The binder covers a patch of loops and short stretches of strand on a 3-keto-disaccharide hydrolase domain-containing protein from Planctomycetota. The surface mixes isoleucines and prolines with histidines and charged side chains.

Target sequence: MLRSRLLVVSTVVIATGLTITSPNVFGADDESAAKTEDGFTPLFDGKTAEGWNGDMTVFRIEDSSLVGGQLNEKIPHNFFLAHDKTFGDFELRLQFKLIGEQTNAGIQIRSKRIPDHHEMIGYQADLGQKYWGALYDESRRRKILAAPDADELAKVLKKDDWNDYRIRCEGPRIQLWINGLQTVDYTEEDKDIPLTGKVAVQIHSGPPGEAWYRNIRIKPLK

Starting design, a helical minibinder of 65 residues: MKKLTSDELIEKGWKKIINAEDEEQEKKYALLGRYLAKKGSGEEYRPLTEEEIERAEEIVEELEE

In silico complex, binder last:
Amino acid sequence: MLRSRLLVVSTVVIATGLTITSPNVFGADDESAAKTEDGFTPLFDGKTAEGWNGDMTVFRIEDSSLVGGQLNEKIPHNFFLAHDKTFGDFELRLQFKLIGEQTNAGIQIRSKRIPDHHEMIGYQADLGQKYWGALYDESRRRKILAAPDADELAKVLKKDDWNDYRIRCEGPRIQLWINGLQTVDYTEEDKDIPLTGKVAVQIHSGPPGEAWYRNIRIKPLK
Amino acid sequence: MKKLTSDELIEKGWKKIINAEDEEQEKKYALLGRYLAKKGSGEEYRPLTEEEIERAEEIVEELEE
């Protein structure tokens, strides 16, 4: 099913002397990503930490990425680099890569800093160890709220390489996808839990490791 | 005076933080959160001073009435 396929293909043999069709067949998946760019704006510009707040001795910018952690010493506690803006309903898209066998990391959503404290309170789209693709309740209920089947996630997860995280918050509903696999579809039932908050990237306490985050963009839904 | 379990204090604490009306209330219950966070996790963050411990114990008493 050639025109209906979303595949990249090398079509070198047809190109001689012919007008190549306007569709970039090699970018079929890129065109799907471009379609999702409607209404998305960068949260991270790839160059500076402007608008992001946290410990820049632990976070840095390298190769158009926000990078948290260190490879030469253990990470003594959780660190968060948080964006200044507050969001209600939104879709968030980013790429992530973890370095280190025991690295734990994540993306905070609908969260806030705890004053005079290293933690943020709120939901985490989790990464690493037993938490891959789970929705965790950081510094609040302190538990996994929902999680994917580990074997199904293992089929799509790219170890030591870039992966896509898609995160969607609509009213009380929170959905997570890694590389197109829906890992969580959770609806918050506790009315005391806020439906607004900040986005942050995290590096978890533990052995030496790094979390790399890039192409962070967001689309408010209201 | 009704004694609260650690879990009850933890729950009251984070509910106070998320429902705080101002930064002063946030800091008050953030201090309680640090006090209730034991060193069982292996994490190391700024140790509480003696004054901070006394203040956190007062906050626990307020919650226990």

All structures and binding outcomes here are computed, and none comes from an experiment. Each trial makes substitutions in the incumbent, the best binder so far, and is compared with it.

## Trial 1: E44L

Binder loop residue E44 has no lasting contact with the target. E44L is disfavored by the calculation. The variant has no reliable bound pose, so contacts cannot explain the loss.

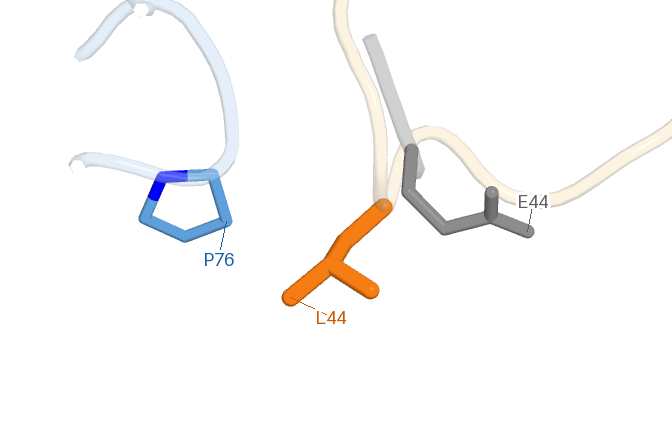
E44L near target P76, with the old side chain gray, the new one orange and target residues blue. Here and below, any dashes link polar atoms that lie close in one sampled model; the text follows the consensus of the predictions, so the two can differ.

## Trial 2: E21D/R46P

Both positions lie in loops: E21 makes no steady contact, while R46 forms a salt bridge with target D116. Predicted binding is essentially unchanged, and the incumbent stays. P46 only grazes target H118. Binder Y45 trades packing on target H117 and H118 for a backbone hydrogen bond to H118, perhaps offsetting the lost bridge.

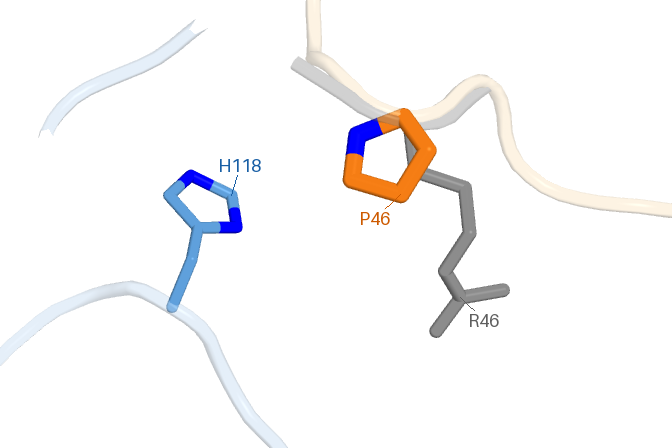
R46P near target H118, with the old binder laid onto the new pose.

## Trial 3: W14L

In helix 1, W14 rests against target R140 and I193. With leucine there, the binder is predicted to bind far more weakly. No dependable pose emerges, suggesting that leucine cannot replace the indole's packing in this arrangement.

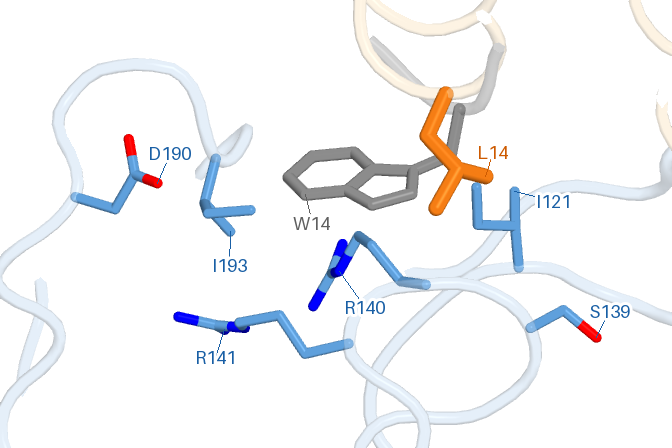
W14L laid onto the earlier pose, near target R140, R141 and I193.

## Trial 4: W14I

Isoleucine now replaces the same tryptophan beside target R140 and I193. Predicted binding is greatly reduced. The placement is again uncertain, so hydrophobicity alone seems insufficient here.

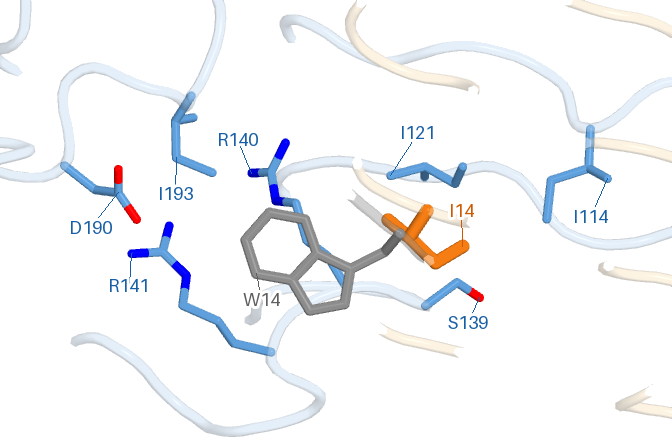
W14I among target I114, I121, R140 and I193.

## Trial 5: I17F/A37Y

I17 in helix 1 just brushes target K112, and A37 in helix 2 has no steady partner. The pair is expected to enhance affinity and is carried forward. F17 lies against target K112, I114, P115 and I121, while Y37 meets target R142. Binder I18 adds packing on target I121 and I193, and binder N19 hydrogen-bonds to the target D192 backbone. The phenyl ring plausibly fills a largely nonpolar patch, though neither substitution is tested alone.

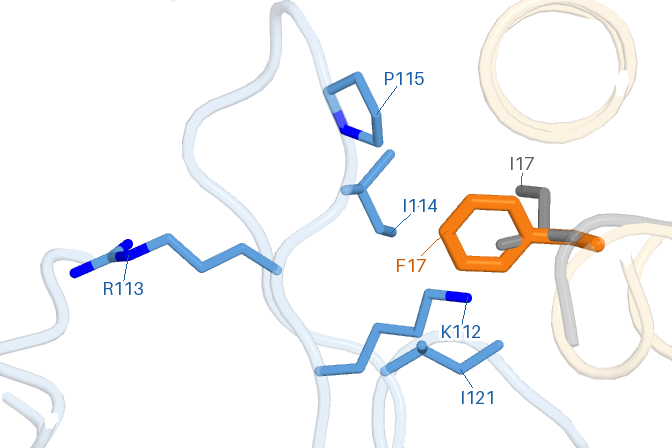
I17F beside target K112, I114, P115 and I121.

## Trial 6: Y37D/K39V

In helix 2, Y37 leans on target R142 and K39 has no regular contact. The calculation disfavors this variant. D37 forms a salt bridge with R142, V39 stays unengaged, and the pose shifts, taking binder W14 and I18 off target I193 as W14 finds other partners. The charge pair may not repay the lost packing, but valine's poorer fit to a helix could also matter.

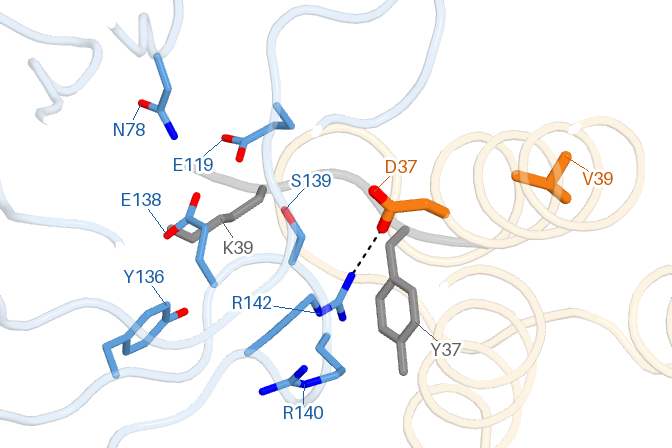
Y37D/K39V with target E119, E138, R140 and R142.

## Trial 7: W14Q/K38Y

W14 now touches target R140, R141 and I193, while K38 in helix 2 holds no contact. These substitutions are expected to reduce affinity sharply. No convincing pose results. Earlier trials cast suspicion on W14Q, although K38Y may contribute.

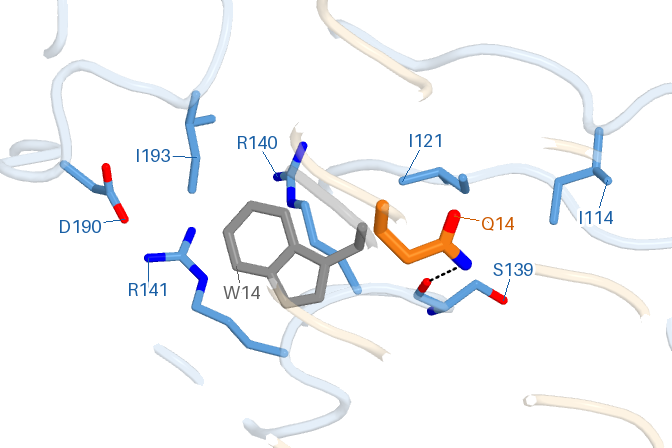
W14Q near target S139, R140, R141 and I193.

## Trial 8: A30M

A30 in helix 2 sits against target P115. Methionine is strongly disfavored by the calculation. The binder cannot be placed with confidence, probably because this close approach leaves no room for a long side chain.

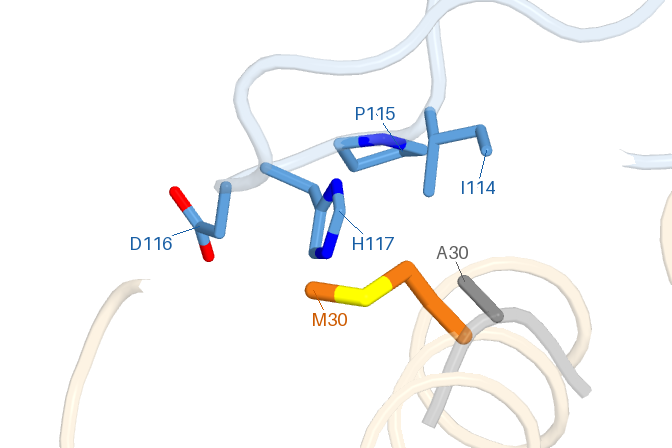
A30M beside target I114, P115, D116 and H117.

## Trial 9: F17Y/E44Y

F17 covers target K112, I114, P115 and I121, and loop residue E44 remains unengaged. Predicted binding falls steeply. Yet Y17 keeps those partners and hydrogen-bonds to the target R113 backbone, while Y44 reaches target P76 and H77. The contacts do not explain the result, though burying a hydroxyl could be costly.

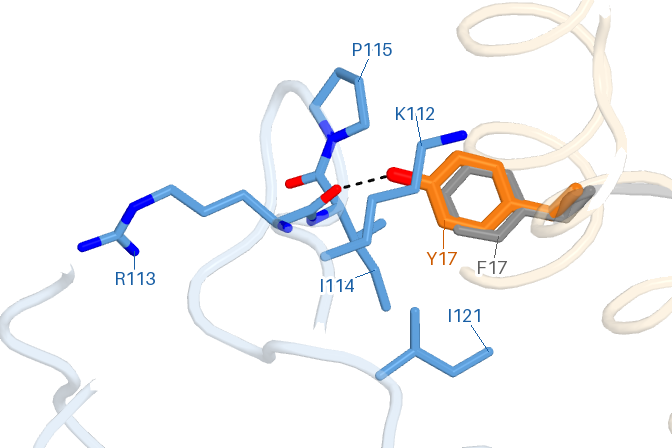
F17Y with target K112, R113, I114, P115 and I121.

## Trial 10: I18L

I18 in helix 1 contacts target I121, I193 and P194. The leucine variant is predicted to bind more tightly and becomes the incumbent. L18 settles against target K112 and P194, and the pose shifts. Binder D7 gains a salt bridge with target R142, binder E11 meets target R141, and binder W14 leaves target R140, R141 and I193 for I114. Leucine's different branching may let the whole helix seat better.

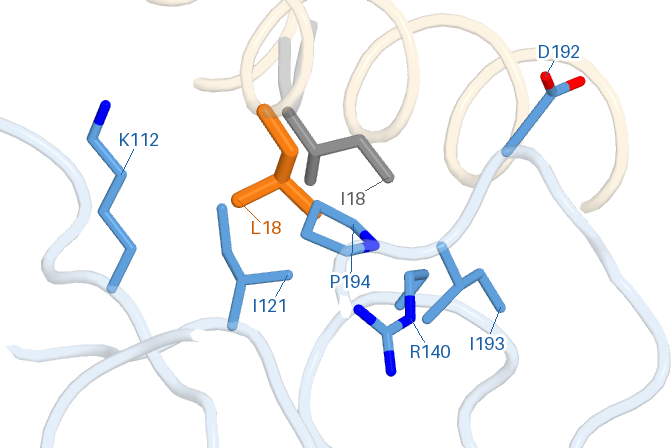
I18L among target K112, I121, I193 and P194.

## Trial 11: F17R/E26R

F17 presses on target K112, P115 and I121, and E26 in helix 2 forms a salt bridge with that lysine. The double substitution is expected to reduce affinity greatly. It yields no reliable pose, likely because it removes ring packing and a charge pair while crowding positive charge around K112.

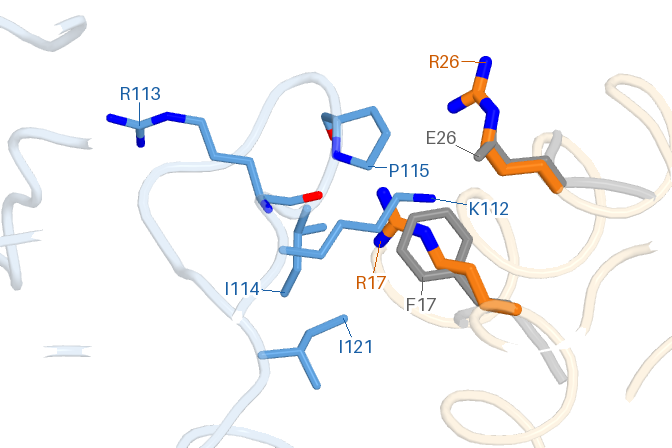
F17R/E26R laid onto the earlier pose, near target K112, P115 and I121.

## Trial 12: E11R

E11 in helix 1 lies against target R141, close to the like-charged target D190. Reversing its charge is heavily disfavored by the calculation. R11 finds no steady partner. Binder D7 loses its salt bridge and binder W14 its hydrogen bond to the target S139 backbone, although binder K15 pairs with target D192. Repulsion from the target's arginine-rich loop may outweigh any relief near D190.

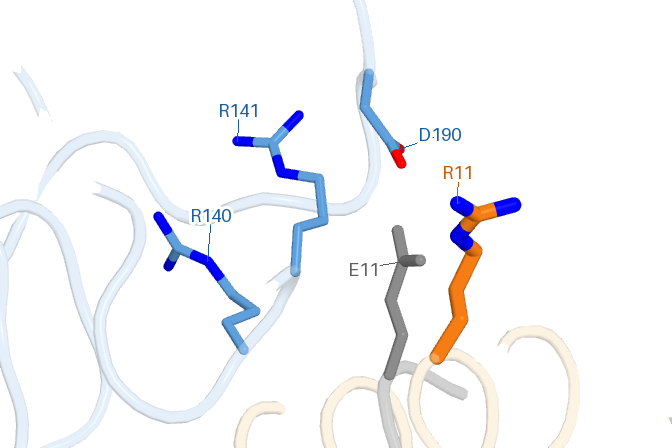
E11R near target R140, R141 and D190.

## Trial 13: I10E/Y45S

I10 in helix 1 touches target R142, and loop residue Y45 spans target H77, D116, H117 and H118. Predicted binding is reduced. E10 forms a salt bridge with R142 and S45 hydrogen-bonds to the H118 backbone, while binder E11 leaves target R141. The new polar links apparently fail to replace the lost packing, though either substitution could be responsible.

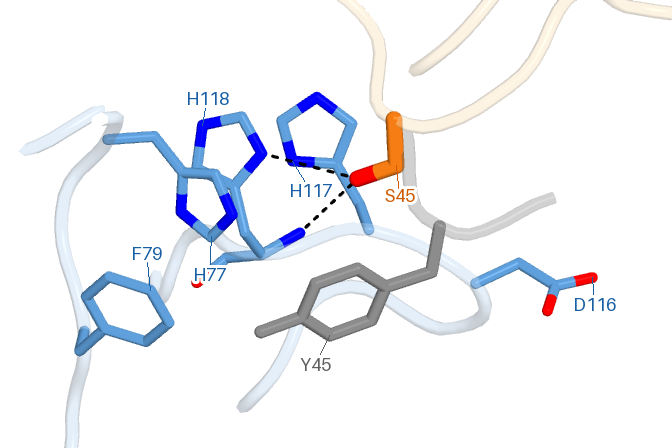
Y45S with target H77, D116, H117 and H118.

## Trial 14: F17W

Tryptophan replaces the phenylalanine that rests on target K112, P115 and I121. This variant is predicted to bind much more weakly. W17 retains those neighbors and adds target R113 and I114, so contacts alone give no explanation. The larger ring may strain the fit.

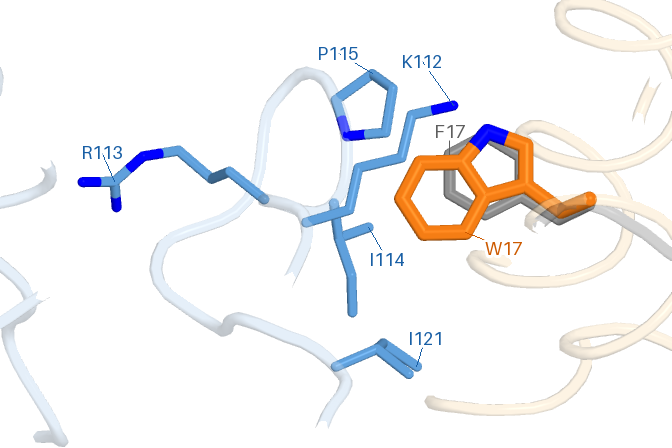
F17W beside target K112, R113, I114, P115 and I121.

## Trial 15: W14N

In the incumbent, W14 touches target I114 and I121 and hydrogen-bonds to the target S139 backbone. Predicted binding is improved, and W14N is kept. N14 preserves the I121 contact and the hydrogen bond. Binder E11 and K15 gain target R140, binder F17 gains target R113, and binder Y45 loses target D116. A compact hydrogen-bonding residue may let helix 1 settle closer. Leucine, isoleucine and glutamine are tested only before I18L shifts the pose, so the contrast may reflect context as well as chemistry.

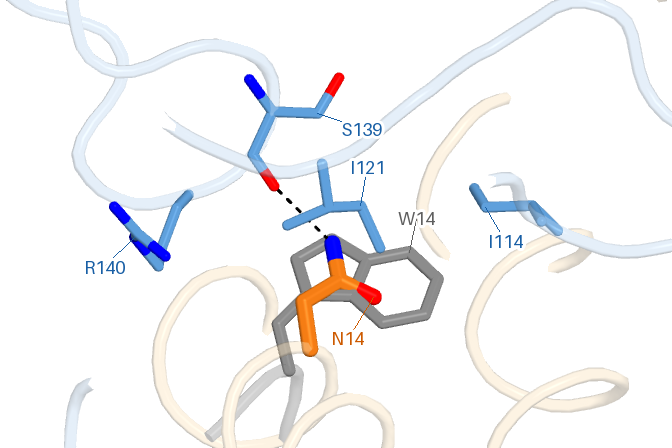
W14N with target I114, I121, S139 and R140.

## The resulting design

The best design carries W14N/I17F/I18L/A37Y. It is predicted to bind far more tightly than the start, with a confidently modelled interface.

Final sequence: MKKLTSDELIEKGNKKFLNAEDEEQEKKYALLGRYLYKKGSGEEYRPLTEEEIERAEEIVEELEE

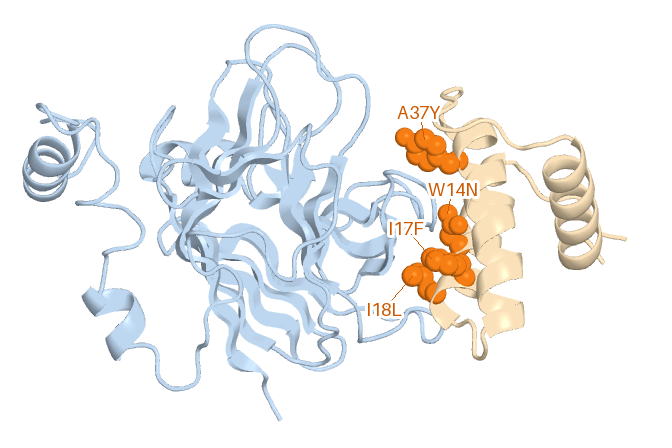
The final complex, with the target pale blue, the binder pale orange and side chains that differ from the start as orange spheres.

## What this target wants

The predictions favor phenylalanine at binder position 17, over target K112, I114, P115 and I121, with leucine at 18 reaching target P194. Alongside these, they favor asparagine at 14, bonded to the target S139 backbone. Acidic binder residues face the basic surface: D7 and E11 at target R140 to R142, and E26 at target K112. Position 30 appears best kept small against target P115. The preferred design also holds I10 against target R142, and Y37 and Y45 against target H117 and H118, though these are tested only in paired substitutions.

The calculations argue against arginine at 11, methionine at 30, tryptophan at 17 and, in the starting pose, leucine or isoleucine at 14. Paired trials also caution against tyrosine at 17, positive charge near target K112, and trading aromatic packing for small polar side chains.